The target was ribonuclease 3 from Coxiellaceae, an enzyme that cleaves double-stranded RNA. Its site was a mostly helical surface, with nonpolar side chains among charged residues and short loops.

Target sequence: MNKFDELMQNLKHQFNDVGLLQMALSHRSVGVNNNERLEFLGDSILGFVITLELYKRYPKAQEGELSQMRASVVNGNVLAQLSVNLGIDANLLVGASEHKRRAQLSILSDALEAVVGAIYLDAGLEKCRCCLLSWYSERIDDLSTLIPKKDAKSRLQEWSQARKLSLPIYEILTSGEAHAKIFTATCCIKGLFHRTEGIGTTRRQAEQTAAMRFLELVEKNE

Starting 63-residue minibinder: RRFDDDDRRAIRRAAIRLIYAAQREFERGRIDPAEFEELADYLEEYGLDDLAEALARWLRRRR

This is the structural model for those sequences.
């Protein structure tokens, strides 16, 4: 009876060499036999598998859109959430001095990647793909709601250039307290009467919103 | 089914990173040749035949 039986069921992989799984769950604080090398390997596998799936799933997406989609599902927060969902957090092996840090985002995300590396060494790339797609299933499906439209600023710039108009101009107004700044962007194009505003928590977000509203106005009149 | 050049650039970068990591683990004796053949099949499926061939040559020199 293996203490990792429930975890292996959640992972959808029964390890042939349980020592690989134990190594993947071992934070560097437990000694030399830890998950750092497995994490490095797992990061590479995860990047490859997810990139391939996104290209297959979203064949019309541009390179920048695919990069944004990959970043939205391959980041520390998502990897840590997957660790918790799979029960990796409950099985982490940390040194006595690090016991209270078991739930730290970086430790959880590194362990998730290390488990992927361990599955690769234990059973190969196809098994990694099957496991990852199973673990990611809802998040990849939800990317249809997170597909970044072509950058609104880029779309508006292309729209203006196609019509031999001046480039869009953005004016930024910052307000609010230092920890809760609000950016208001005003977008206009020389020679057009439209002026739109966008609000965001960053300068870029505000400008994107203003550009999107500008596009809605000019595309409505076409 | 073929990816255009922009599509392949991201896949190629990810593949190169994986190949590098797998080669390091092979040098440590943790990966056998069957796992490299599987990786090569994936590379060929997605139009990265040059990387698959380079990997096969690298493995032959190490064995």
């Amino acid at each position: 009876m293996n203490k990792f039986d429930e975890l292996m069921q959640n992972l959808k992989h029964q390890f042939n060499d349980v020592g690989l799984l134990q190594m993947a769950l071992s934070h560097r604080s437990v000694g030399v036999n830890n998950n750092e090398r497995l994490e490095f390997l797992g990061d590479s596998i995860l990047g490859f598998v997810i990139t391939l799936e996104l290209y297959k799933r979203y064949p019309k997406a541009q390179e920048g859109e695919l990069s944004q989609m990959r970043a939205s599902v391959v980041n520390g927060n998502v990897l840590a959430q997957l660790s918790v969902n799979l029960g990796i957090d409950a099985n982490l092996l940390v040194g006595a001095s690090e016991h209270k840090r078991r739930a730290q985002l970086s430790i959880l995300s590194d362990a998730l990647e290390a488990v992927v590396g361990a599955i690769y060494l234990d059973a190969g790339l196809e098994k990694c793909r099957c496991c990852l797609l199973s673990w990611y299933s809802e998040r990849i499906d939800d990317l249809s709601t997170l597909i970044p439209k072509k950058d609104a600023k880029s779309r508006l710039q292309e729209w203006s250039q196609a019509r031999k108009l001046s480039l869009p101009i953005y004016e930024i107004l910052t307000s609010g307290e230092a920890h809760a700044k609000i950016f208001t962007a005003t977008c206009c194009i020389k020679g057009l009467f439209h002026r739109t505003e966008g609000i965001g928590t960053t300068r870029r977000q505000a400008e994107q919103t203003a550009a999107m509203r500008f596009l809605e106005l000019v595309e409505k009149n076409e | 089914r073929r990816f255009d050049d922009d599509d392949r650039r991201a896949i190629r970068r990810a593949a190169i990173r994986l190949i590098y990591a797998a080669q390091r683990e092979f040098e440590r004796g943790r990966i056998d040749p069957a796992e490299f053949e599987e990786l090569a099949d994936y590379l060929e499926e997605y139009g990265l035949d040059d990387l698959a061939e380079a990997l096969a040559r690298w493995l032959r020199r190490r064995r």

All structures and binding effects described here were computed, not measured. Each mutant was made from, and compared with, the best design so far, called the template.

## Mutant 1

Isoleucine was put in place of binder Ala22, which grazed target Leu41 and Tyr120 from the first helix. Predicted stability was essentially unchanged, and alanine stayed. Isoleucine rested against target Tyr120, apparently adding little.

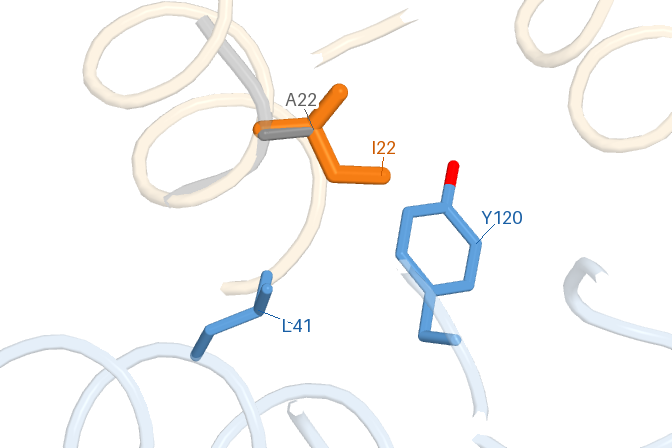
Isoleucine (orange) in place of binder Ala22 (gray), with target Leu41 and Tyr120 (blue). The close-ups each come from a single predicted structure, whose polar contacts are dashed; only those that persist from model to model count as bonds in the text.

## Mutant 2

The second helix received tyrosine in place of Leu39, which lightly touched target Tyr120 and Leu125. This was predicted to destabilize the complex greatly. No reliable pose emerged, so crowding by the larger ring remained only a possibility.

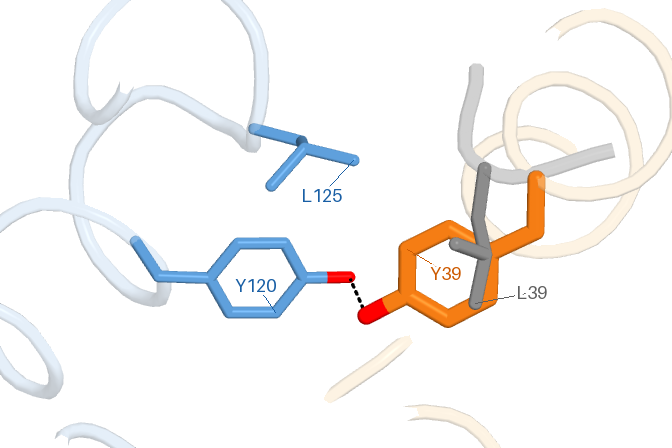
Tyrosine in place of binder Leu39, with target Tyr120 and Leu125.

## Mutant 3

Leucine was tried in place of first-helix Glu25, which formed a salt bridge with target Arg37. Severe destabilization was predicted. The binder could not be placed with confidence, although losing the charge pair plausibly contributed.

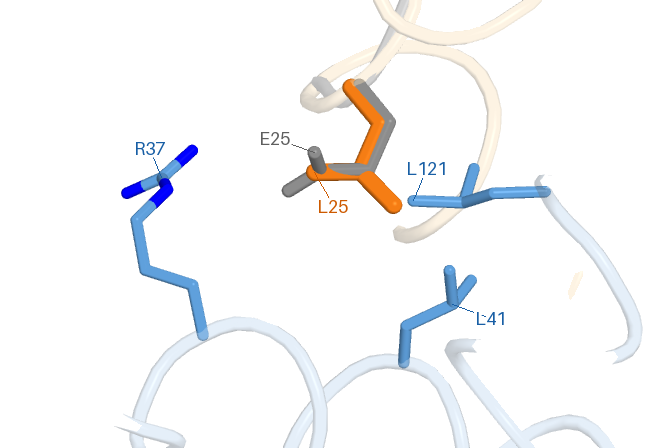
Leucine in place of binder Glu25, overlaid on the template's pose, with target Arg37, Leu41 and Leu121.

## Mutant 4

This mutant had phenylalanine in place of second-helix Glu38, which hydrogen-bonded to the backbone of target Leu125 and Glu126. The substitution was predicted to destabilize the complex sharply. The pose was uncertain, but a phenyl ring cannot replace a carboxylate's hydrogen bonds, which may explain the loss.

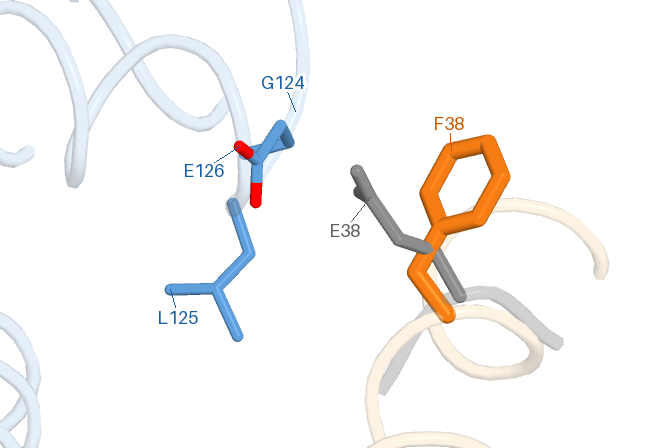
Phenylalanine in place of binder Glu38, with target Gly124, Leu125 and Glu126.

## Mutant 5

Early in the first helix, methionine was put in place of Asp7, which lay against target Tyr55. It was predicted to stabilize the complex, and the mutant became the template. Methionine kept that contact and reached target Ala61 and Leu66, suggesting that a flexible nonpolar chain suited this patch better than a short, charged one. Elsewhere, binder Phe3 shifted from target Tyr55 to Lys60 and Gln62, and binder Glu25 lost its salt bridge.

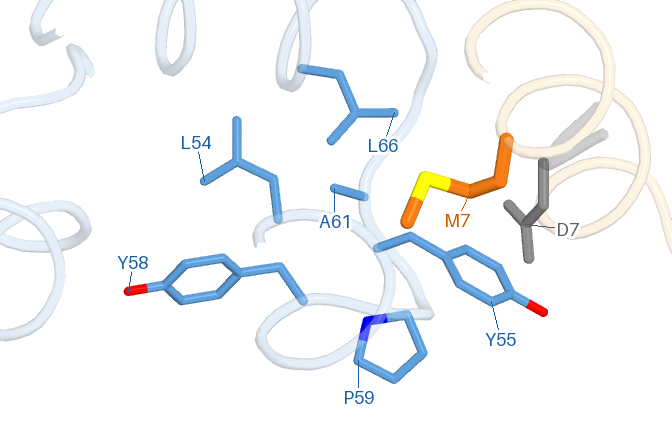
Methionine in place of binder Asp7, with target residues including Tyr55, Ala61 and Leu66.

## Mutant 6

Arginine was introduced in place of second-helix Glu35, which only skimmed target Tyr120, Leu121 and Gly124. A large stabilization was predicted, and Arg35 joined Met7 in the template. Arginine packed against target Tyr120, Ala123 and Gly124 and hydrogen-bonded to the target backbone at Tyr120, Leu121 and Asp122. The salt bridge of binder Glu25 also returned. Closer packing, or removal of a negative charge near backbone carbonyls, may have supplied the gain.

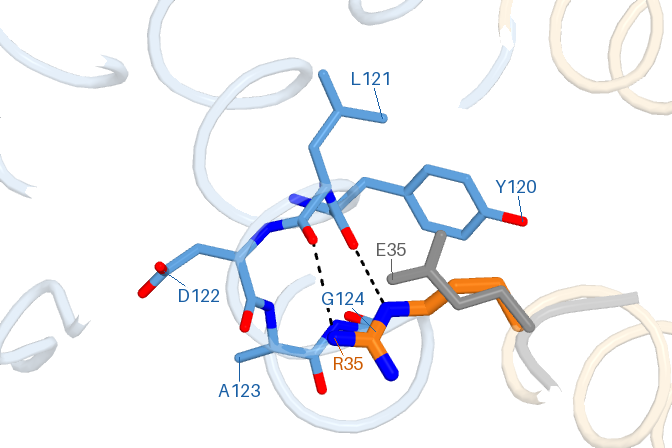
Arginine in place of binder Glu35, with target Tyr120 through Gly124.

## Mutant 7

The first helix received histidine in place of Arg17, which brushed target Ser44. The modelled complex was about as stable as before, so the template stood. Histidine made the same marginal contact, consistent with a peripheral position.

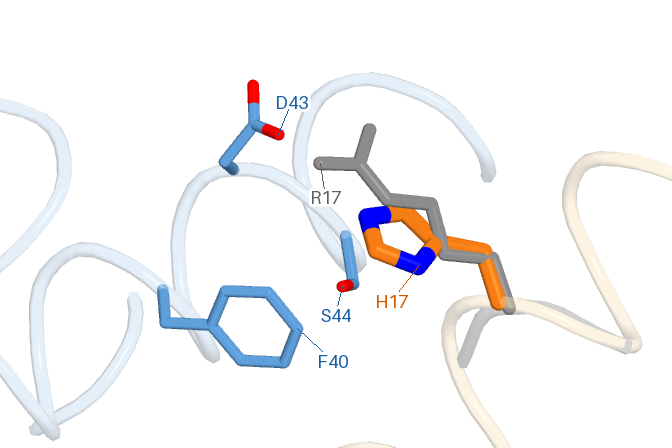
Histidine in place of binder Arg17, with target Phe40, Asp43 and Ser44.

## Mutant 8

Phenylalanine was tried in place of first-helix Ala10, which scarcely reached target Thr51 and Leu66. It was predicted neither to stabilize nor to destabilize the complex and was not kept. The ring met target Thr51, Glu63, Leu66, Ser67 and Arg70, while binder Asp6 and Met7 lost contact with target Gln62 and Ala61, respectively. Gains and losses may have cancelled.

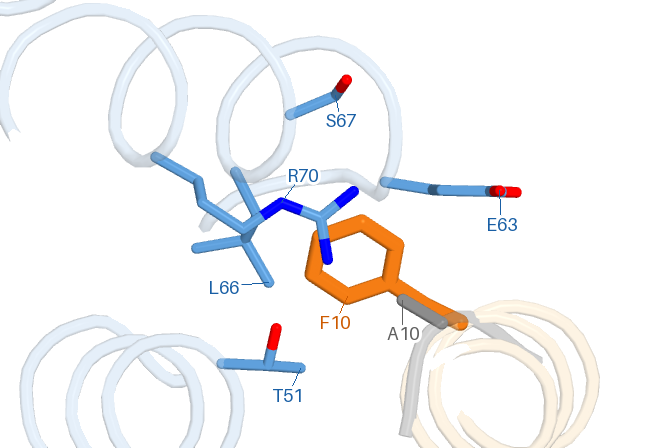
Phenylalanine in place of binder Ala10, with target Thr51, Glu63, Leu66, Ser67 and Arg70.

## Mutant 9

Near the binder's amino terminus, tyrosine went in place of Phe3, which leaned on target Lys60 and Gln62. The prediction was neutral, leaving the template unchanged. Tyrosine held the same contacts, and its hydroxyl seemed to offer no advantage.

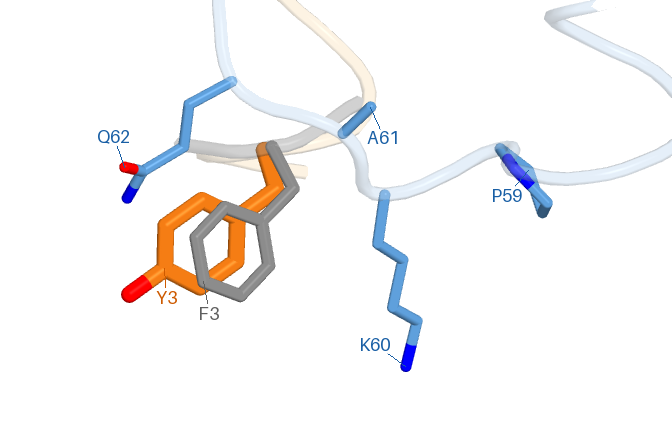
Tyrosine in place of binder Phe3, with target Pro59 through Gln62.

## Mutant 10

Leucine was again put in place of binder Glu25, the salt-bridge partner of target Arg37, now in the template containing Met7 and Arg35. It was predicted to destabilize the complex, though less severely than before. Leucine packed against target Arg37 and Leu41, and some distant contacts were lost. Nonpolar packing apparently could not compensate for the charge pair.

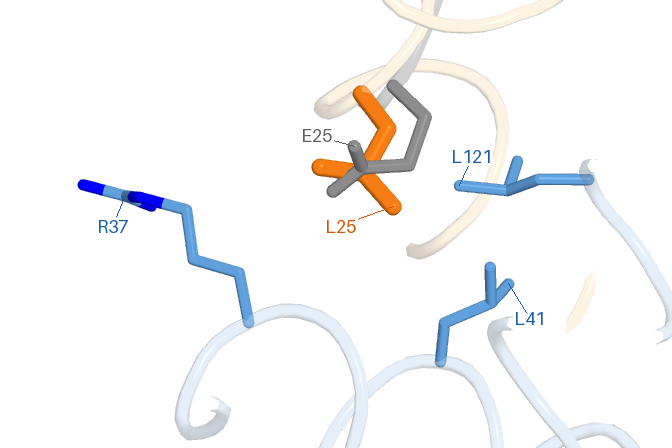
Leucine in place of binder Glu25, with target Arg37, Leu41 and Leu121.

## Mutant 11

The loop after the binder's first helix received glutamate in place of Arg30, which touched target Met23. Predicted stability hardly moved, and arginine was retained. Glutamate only grazed target Arg37 and Leu121, suggesting that charge mattered little here.

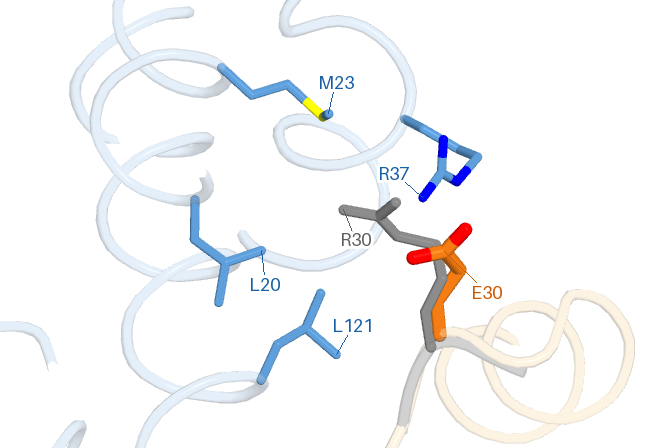
Glutamate in place of binder Arg30, with target Leu20, Met23, Arg37 and Leu121.

## Mutant 12

Leucine was tried in place of binder Phe3, whose ring contacted target Lys60 and Gln62. No appreciable change was predicted, and the template was kept. Leucine reached the same residues, so an aromatic ring appeared unnecessary.

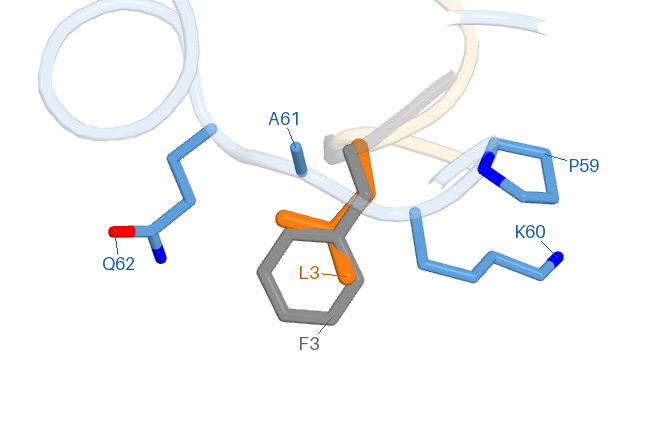
Leucine in place of binder Phe3, with target Pro59 through Gln62.

## Mutant 13

This mutant carried glutamine in place of first-helix Leu18, which nestled among target Ser44, Ile45, Phe48 and Leu125. It was predicted to destabilize the complex greatly. Glutamine hydrogen-bonded to target Ser44 and the Ile45 backbone and still touched Ile45 and Phe48, but no longer Leu125. The new bonds probably failed to repay the cost of stripping water from an amide in a largely nonpolar pocket.

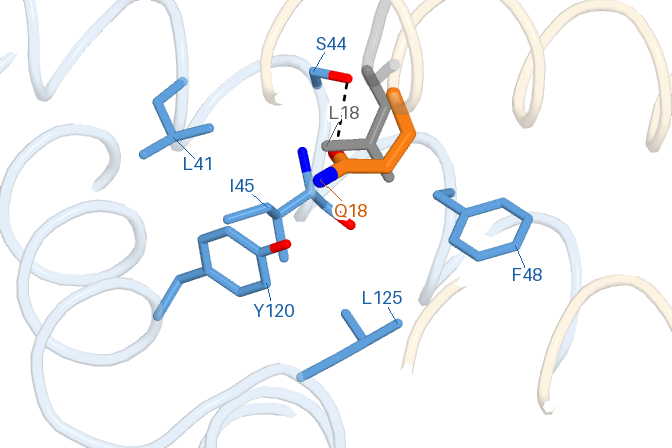
Glutamine in place of binder Leu18, with target residues including Ser44, Ile45, Phe48 and Leu125.

## Mutant 14

Tryptophan was introduced in place of second-helix Tyr46, which rested on target Leu52 and Tyr55. Computed stability stayed level, and tyrosine remained. The larger ring preserved both contacts and reached target Lys56, an extension that seemed to add little.

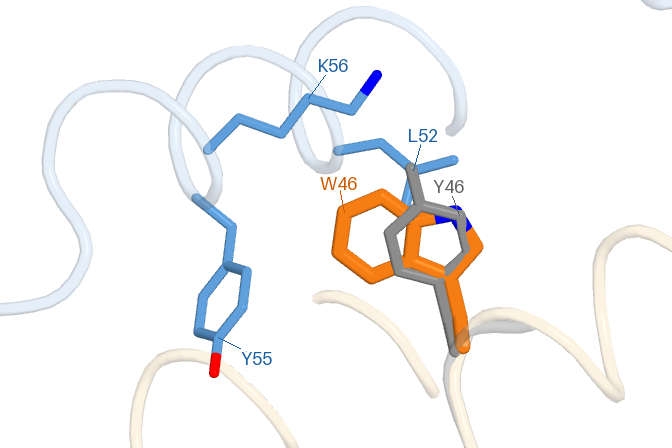
Tryptophan in place of binder Tyr46, with the template overlaid on the new pose beside target Leu52, Tyr55 and Lys56.

## Mutant 15

Lysine was then tried in place of binder Tyr46, the neighbor of target Leu52 and Tyr55. Destabilization was predicted. Lysine touched only target Leu52, and binder Leu18 lost contact with target Leu125. Since tryptophan was tolerated, a broad ring spanning target Leu52 and Tyr55 probably suited this surface better than a slender, charged chain.

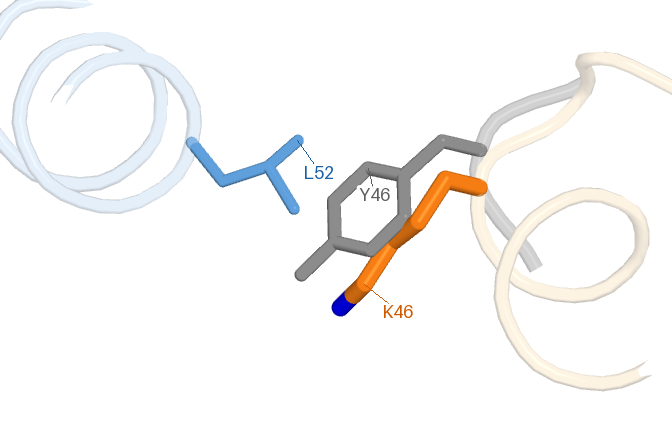
Lysine in place of binder Tyr46, with the template overlaid on the new pose beside target Leu52.

## Mutant 16

Tryptophan went in place of binder Arg35, which packed and hydrogen-bonded along the target segment from Tyr120 to Gly124. The complex was predicted to be about equally stable, and arginine stayed. Tryptophan retained the packing against target Tyr120, Ala123 and Gly124 without the hydrogen bonds. The earlier gain may therefore have reflected filling this space or removing glutamate more than those particular bonds.

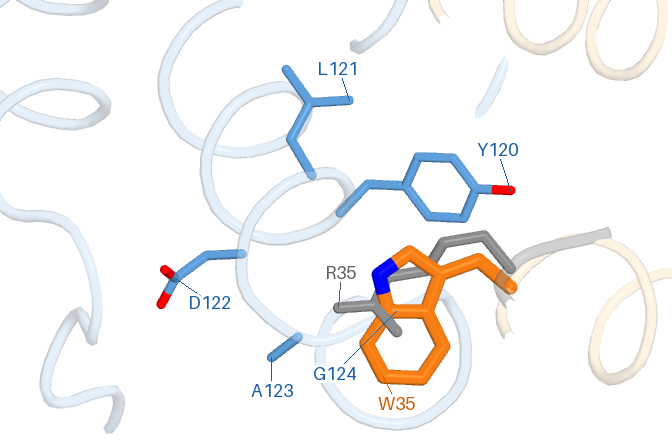
Tryptophan in place of binder Arg35, with target Tyr120 through Gly124.

## Mutant 17

The first helix received threonine in place of Ala14, which sat against target Phe48. The predicted effect was negligible, and the substitution was not adopted. Threonine touched target Gly47 as well as Phe48, suggesting room for a slightly larger side chain.

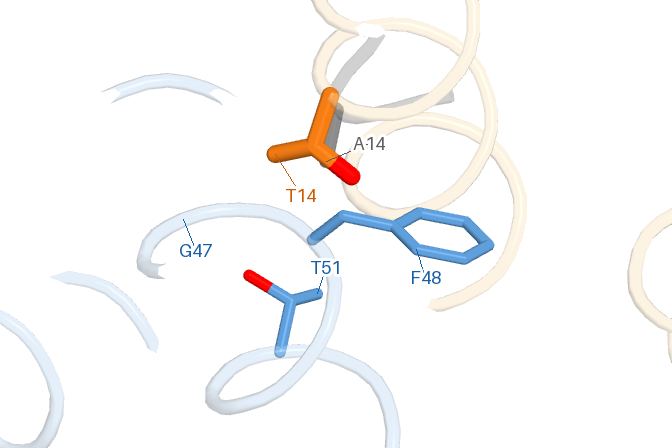
Threonine in place of binder Ala14, with target Gly47, Phe48 and Thr51.

## Best design and target preferences

The best design carried methionine in place of Asp7 and arginine in place of Glu35. Together they were predicted to stabilize the complex greatly relative to the start, with a confidently modelled interface.

Final sequence: RRFDDDMRRAIRRAAIRLIYAAQREFERGRIDPARFEELADYLEEYGLDDLAEALARWLRRRR

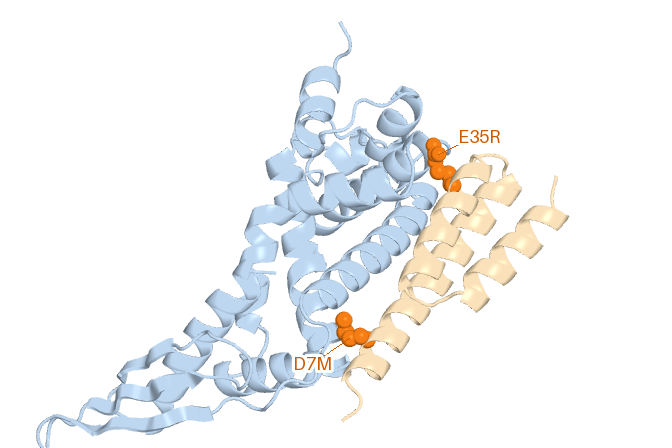
The final complex, with the target pale blue, the binder pale orange, and binder Met7 and Arg35 as orange spheres.

Overall, the predictions favored a nonpolar center: binder Leu18 against target Ile45, Phe48 and Leu125, methionine at binder position 7 against target Tyr55, Ala61 and Leu66, and an aromatic ring at binder position 46 across target Leu52 and Tyr55. Around it, they favored a large side chain, arginine or tryptophan, at binder position 35, along with binder Glu38 for the target backbone at Leu125 and Glu126 and binder Glu25 for target Arg37.

On the binder, the predictions disfavored acidic residues at positions 7 and 35, glutamine at 18, tyrosine at 39, lysine at 46, and the nonpolar replacements tried for Glu25 and Glu38. The substitutions at binder positions 3, 10, 14, 17, 22 and 30 were tolerated without predicted benefit, even when they added contacts.